# Designing a minibinder against a Vibrio LprI-domain protein

The target is a Vibrio protein containing a lysozyme inhibitor LprI N-terminal domain, and the sequence used may cover just one domain.

Target sequence: MKLLGLLVLLFSFSSIASDYTDSYKQCTNNSTGSIDKAFSCIDKEIVFNQSLINKVFDTNKSNSEIDRILKIISNNVEKEYRVASDSCAIYAEIYQGGQAGQLLQRQCYLDRIIYIRKFVLDAEELTSFNYDE

The binder is a helical minibinder of 94 residues, starting as: SESPLMALVKYLLANLPKSLSPEVKEFYFEIFQTLVGIGAGESEVSDVERLIEEMEGEIPPETAERLLELAQEVKDDPDATPEDIIQAILEIAQ

Predicted starting complex, target first:
Amino acid sequence: MKLLGLLVLLFSFSSIASDYTDSYKQCTNNSTGSIDKAFSCIDKEIVFNQSLINKVFDTNKSNSEIDRILKIISNNVEKEYRVASDSCAIYAEIYQGGQAGQLLQRQCYLDRIIYIRKFVLDAEELTSFNYDE
Amino acid sequence: SESPLMALVKYLLANLPKSLSPEVKEFYFEIFQTLVGIGAGESEVSDVERLIEEMEGEIPPETAERLLELAQEVKDDPDATPEDIIQAILEIAQ
């Protein structure tokens, strides 16, 4: 009974971690009423998350075992970006290329890139834990 | 979790009448952005007039009048929230 309650509490804090940077949150809060500002906020956050993904692969190139395992992901990263882009294009279709559709499409893409970033970081942590000296 | 901006935009778009064309839904999205801009002092009531004109008569005159009244109300009410603005738009769009 007490052990089960402790495990539930330990798992809850990882789901609260921010998906977005403070810079993105501040940027979007200041972008209301300006579609160009909103696009810029989202595009900057996309670039930032892609840079974090790239850093994982660059950092681990020097450890041959970790690099070999993470290559499963790194060899497919461009395909995953393309799938995310293709899927999120549904918003442009629904709203026929208008600003609302473009905003939804961009945000959808950002959220998909964040999902990929989370997976890549988790994979790096598990691989490093098991194969780091 | 979802950004506050995206939650508002999705809520607006999901609650506009299904019978509206995508072009008219885009118009209401632009109205929302403009009204929020008016509340922030970044847009003017005349910007709503311009959006209505750009629709080339697709917006009924009664609806246009209510939107212009709303724009003036938002300009005069510093406490109007984006959520209040959405509810007003949805009421007008029925």

The target's site spans two stretches of helix and loop, one from Y20 to A38 and the other from I94 to Q107. All structures and effects on binding here are computed from a model of the interface, not measured. Each mutant is built on and compared with the current lead, initially the starting design. Residues below belong to the binder unless marked as the target's.

## 1. E26K

E26, in helix 2, lies against target G98 and Q99 and hydrogen-bonds to the backbone of target Q99 and A100. Would E26K be expected to lose grip?

Result: Yes, its predicted grip loosens greatly, and no reliable bound structure emerges. Backbone NH groups probably donate hydrogen bonds to the carboxylate, and lysine cannot accept them.

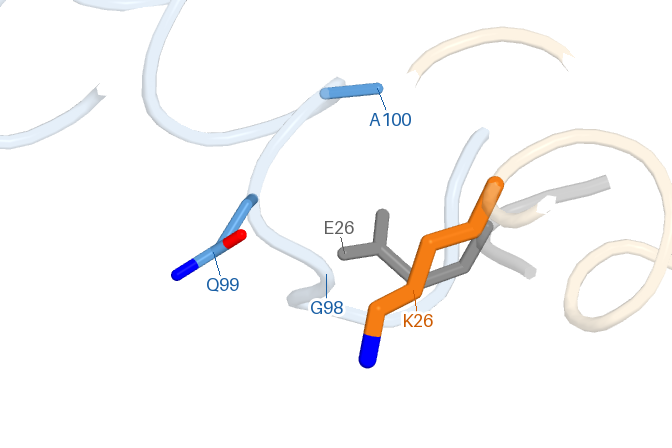
E26K beside target G98, Q99 and A100, with the old side chain gray, the new one orange and target residues blue. Only one of the repeated predictions is pictured each time, with dashes for its possible hydrogen bonds; the discussion ignores those that don't recur across predictions.

## 2. L13A and Q33A

L13, in helix 1, touches target Y95 and L104, while Q33, in helix 2, meets target G33. Is this mutant predicted to be affinity-enhancing, affinity-reducing or neutral?

Result: Strongly affinity-reducing in the model, with its placement uncertain. Both alanines remove packing surface, but their effects cannot be separated.

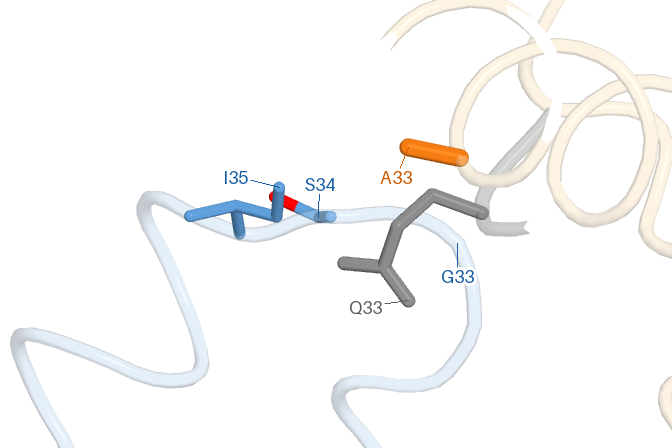
Q33A beside target G33, S34 and I35.

## 3. S3T and L13F

S3, in the opening loop, touches target Y24, and L13 touches target Y95 and L104. How would you characterise the predicted outcome?

Result: Improved predicted binding, making this the current lead. T3 meets target Y20 and F13 meets target Y95 and A100, while V9 leaves target L103. Either larger side chain may pack better.

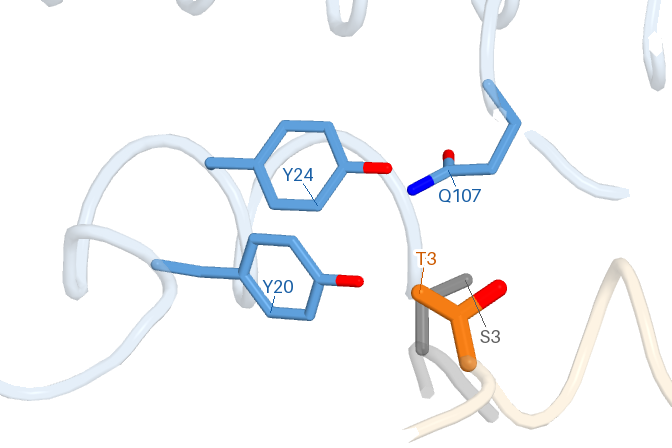
S3T beside target Y20, Y24 and Q107.

## 4. A40K

A40, in helix 2, has no consistent contact with the target. Should A40K bind worse than the current lead?

Result: No, it is predicted to bind about equally and is not kept. K40 hydrogen-bonds to the backbone of target N30 and T32, and Q33 to that of target G33. The cost of ordering a flexible lysine may offset these bonds.

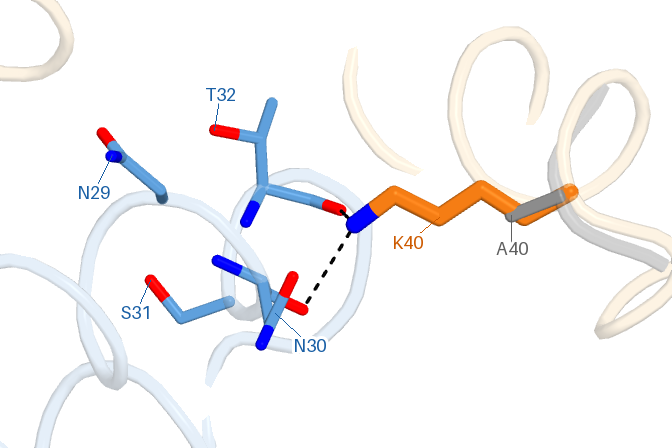
A40K beside target N29, N30, S31 and T32.

## 5. Q33M

In the current lead, Q33 rests against target G33 and I35. Would methionine loosen the modelled grip?

Result: No, the modelled grip stays about the same, and the lead stands. M33 touches the same residues, suggesting that it simply fills glutamine's space here.

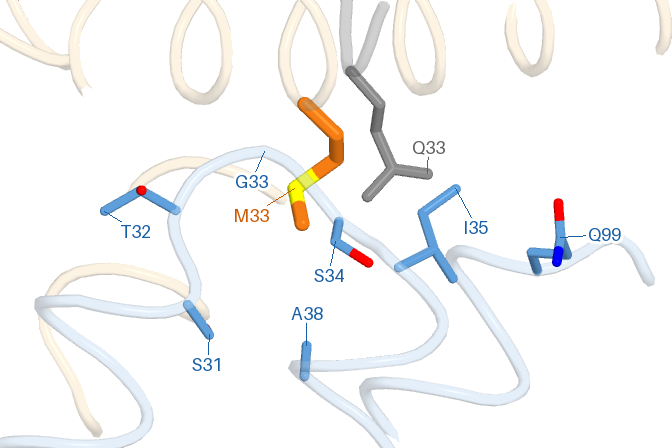
Q33M amid target residues including G33, S34 and I35.

## 6. F13L and E26I

F13 contacts target Y95 and A100. E26 contacts target G98 and Q99, bonding to the latter's backbone. Does this pair enhance, reduce or preserve predicted affinity?

Result: Predicted affinity falls sharply, and the binder cannot be placed reliably. Isoleucine's side chain cannot hydrogen-bond, which makes E26I a plausible cause, though it is not tested alone.

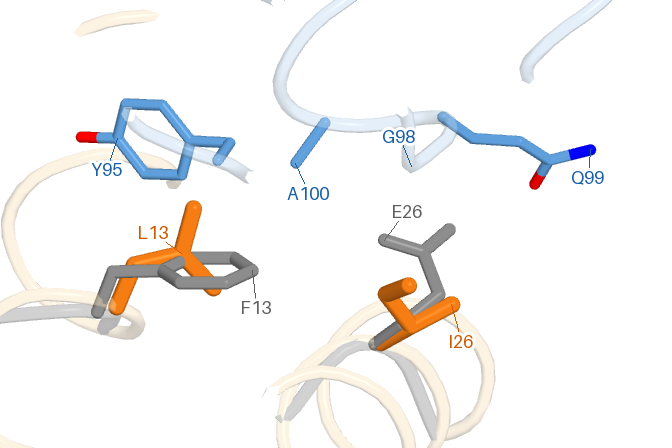
E26I and F13L laid onto the earlier design's pose, beside target Y95, G98, Q99 and A100.

## 7. E26R

Here only E26 changes, at its contact with target G98 and Q99. What binding outcome do you predict?

Result: Severely impaired predicted binding, with no dependable complex. Like lysine, arginine is a positively charged donor where the target's backbone seems to need an acceptor.

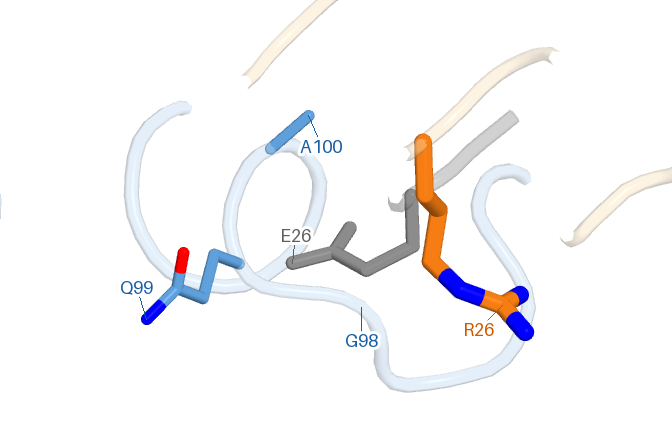
E26R beside target G98, Q99 and A100.

## 8. F13L, V36A and A40K

F13 touches target Y95 and A100, V36 in helix 2 touches target T32 and G33, and A40 has no regular partner. Should this mutant bind worse?

Result: No, it is predicted to bind better, and all three substitutions carry forward. L13 keeps both partners, A36 touches target T32, and K40 bonds to the backbone of target N30 and T32. V9 regains target L103, E30 meets target Q99, and Q33 bonds to the backbone of target G33. Alanine may let helix 2 settle closer, but no substitution can be credited individually.

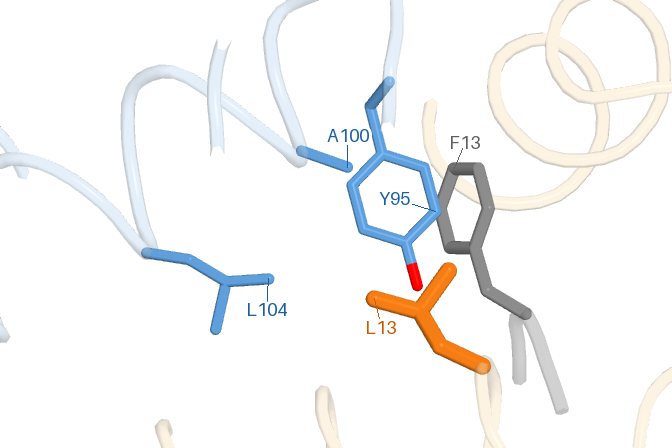
F13L beside target Y95, A100 and L104.

## 9. A36G and P82D

A36 and P82, the latter in helix 5, both lean on target T32. Would this mutant be expected to lose grip?

Result: Yes, its computed grip is far looser and its position unresolved. Glycine may destabilise helix 2, and aspartate may bring charge into a snug contact. Either could be responsible.

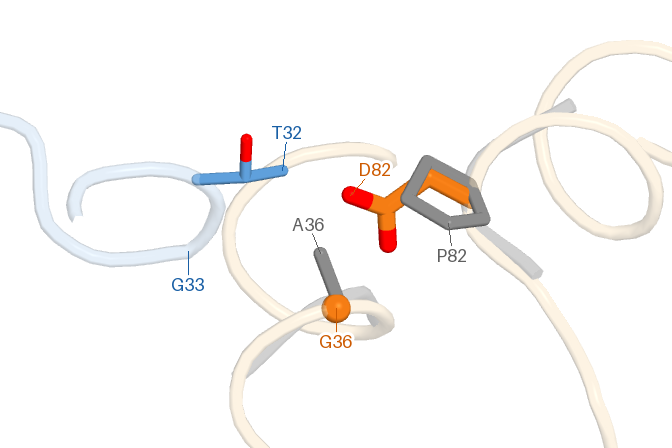
A36G and P82D laid onto the earlier design's pose, beside target T32 and G33.

## 10. S1V, Q33L and K40S

The backbone of N-terminal S1 hydrogen-bonds to target Y20. Q33 bonds to the target's backbone at G33, and K40 at target N30 and T32. How would you classify the effect on predicted affinity?

Result: Strongly affinity-reducing, as computed. V1 keeps its bond and L33 touches target I35, but S40 has no lasting contact. E30 leaves target Q99, and P82 leaves target T32. Losing the hydrogen bonds at positions 33 and 40 together may unseat this edge.

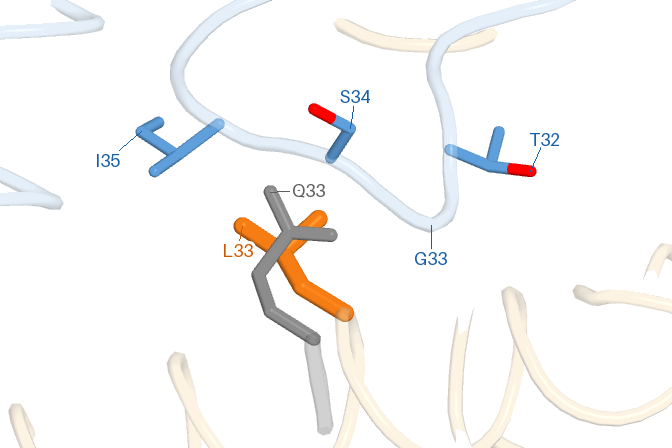
Q33L beside target T32, G33, S34 and I35.

## 11. P4T, E26I and E30N

P4, in helix 1, grazes target N29. E26 bonds to the backbone of target Q99 and A100, and E30, one turn along, touches target Q99. What happens to modelled binding?

Result: Modelled binding is greatly impaired, leaving no trustworthy arrangement. Losing the carboxylate at position 26 is again a likely cause, although the other substitutions may contribute.

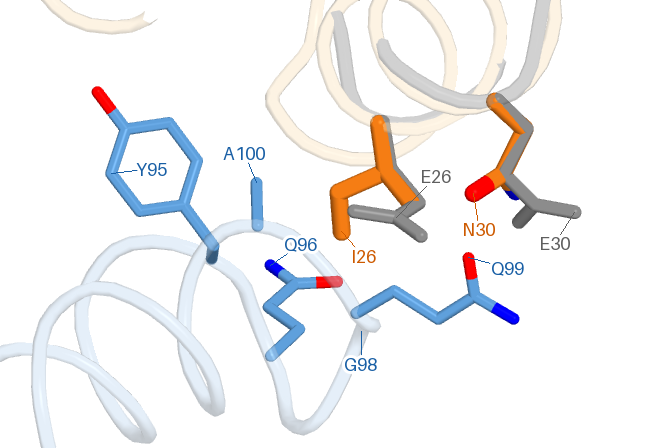
E26I and E30N laid onto the earlier design's pose, near target G98, Q99 and A100.

## 12. Q33M

Q33 now hydrogen-bonds to the backbone of target G33, in a lead carrying L13, A36 and K40. Should methionine bind worse in this setting?

Result: No, it is predicted to bind better and becomes the current lead. M33 spreads across target G33, S34 and I35. L5 gains target T32 and E42 gains target S34, while K40 loses its bond to target N30. Q33M is neutral in mutant 5, so its benefit appears to depend on context, perhaps the smaller residue at position 36.

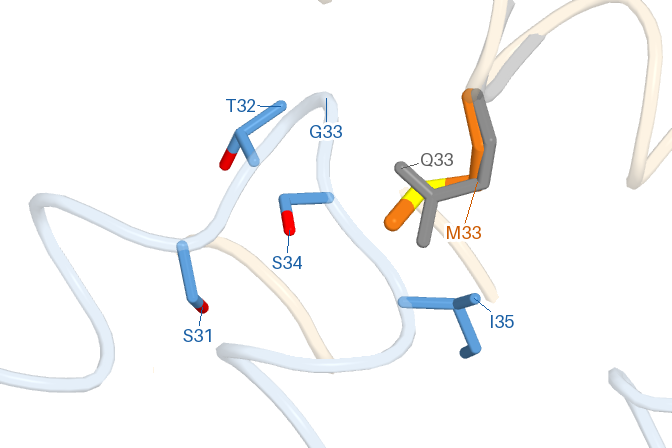
Q33M beside target S31 through I35.

## 13. M6E

M6, in helix 1, nestles against target L103 and Q107. Would glutamate weaken the predicted grip?

Result: Yes, the predicted grip weakens greatly, although L5 gains target L103. E6 sits near target D111, so charge repulsion probably compounds the loss of hydrophobic packing.

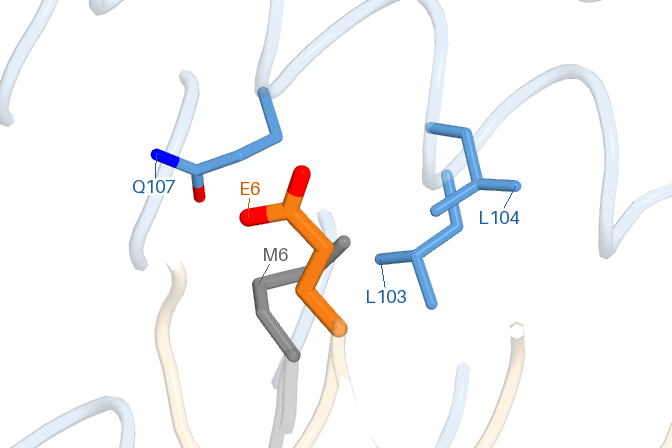
M6E beside target L103, L104 and Q107.

## 14. A36L

A36 only brushes target T32 and G33 in the current lead. Is leucine expected to be affinity-enhancing, affinity-reducing or neutral?

Result: Strongly affinity-reducing, by prediction. L36 contacts target T32 and S1 bonds to target D19, but E42 loses target S34 and P82 loses target T32. The extra bulk probably props the surfaces apart.

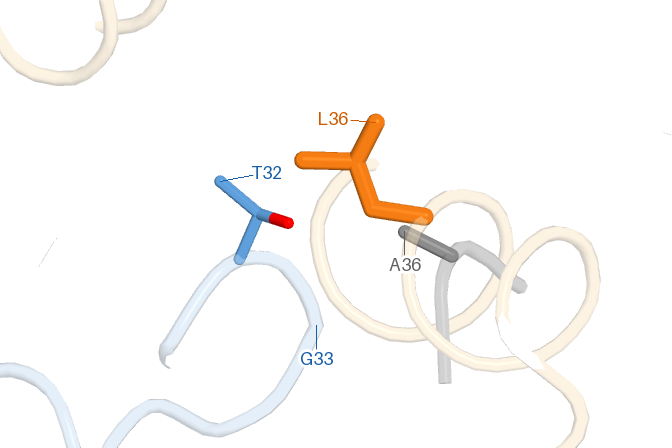
A36L beside target T32 and G33.

## 15. A36T

Threonine, smaller and more polar than leucine, replaces A36 at its light contact with target T32 and G33. How would you characterise the outcome?

Result: Greatly impaired predicted binding. T36 touches target T32, and new hydrogen bonds reach the backbone of target G33 (from T36 and the M33 backbone) and target N29 (from K40). L13 gains target A100, but L5 leaves target T32 and M33 stops packing against target G33 and S34. The branched side chain seemingly disturbs the fit more than the bonds repay.

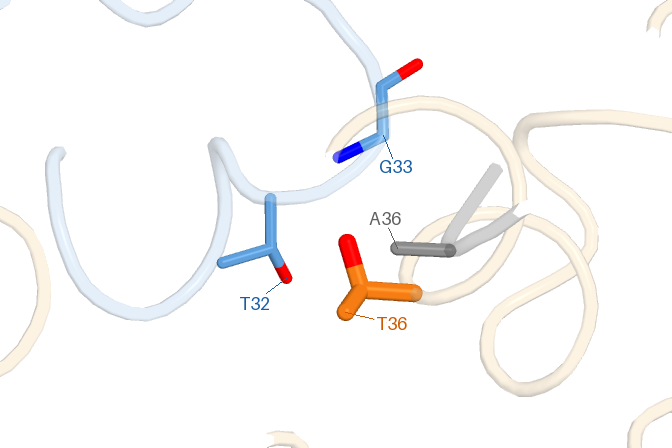
A36T beside target T32 and G33.

## 16. E26D

E26 touches target G98 and Q99 and bonds to the backbone of target Q99 and A100. Should E26D bind worse than the current lead?

Result: No, it is predicted to bind better and is kept. D26 retains both bonds and its packing against target G98. E42 gains target K37, while M33 loses target G33. The shorter acid may hold the same backbone with less flexibility to give up.

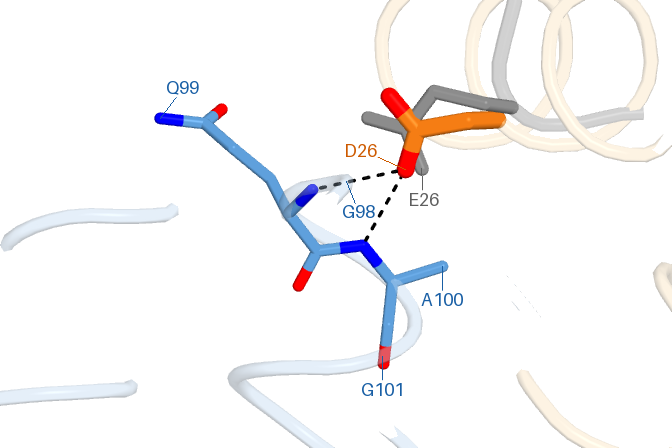
E26D beside target G98, Q99, A100 and G101.

## The resulting design

Mutant 16 is the best overall, with far better predicted binding than the start. It carries S3T, E26D, Q33M, V36A and A40K.

Final sequence: SETPLMALVKYLLANLPKSLSPEVKDFYFEIFMTLAGIGKGESEVSDVERLIEEMEGEIPPETAERLLELAQEVKDDPDATPEDIIQAILEIAQ

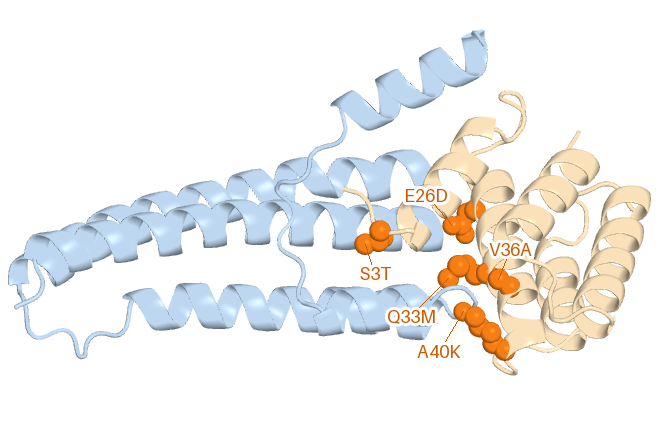
The final complex, with the target pale blue, the binder pale orange and side chains that differ from the start as orange spheres.

## What this target wants

The predictions favor an acid at binder position 26, preferably aspartate, facing the backbone of target Q99 and A100. They also favor hydrophobic packing: M6, V9, L13 and F29 together cover target Y95, A100, L103 and L104, although V9 and F29 are never varied.

Along target T32 to I35, they favor alanine at position 36 and, in that setting, methionine at 33. K40 adds a bond to the target's backbone, though it is neutral alone, and E42 forms a salt bridge with target K37.

They disfavor a positive charge at 26, glutamate at 6, and leucine or threonine at 36. Isoleucine at 26 and glycine at 36 are also suspect, though tried only in combinations. Extra hydrogen bonds appear to be a poor trade for close packing.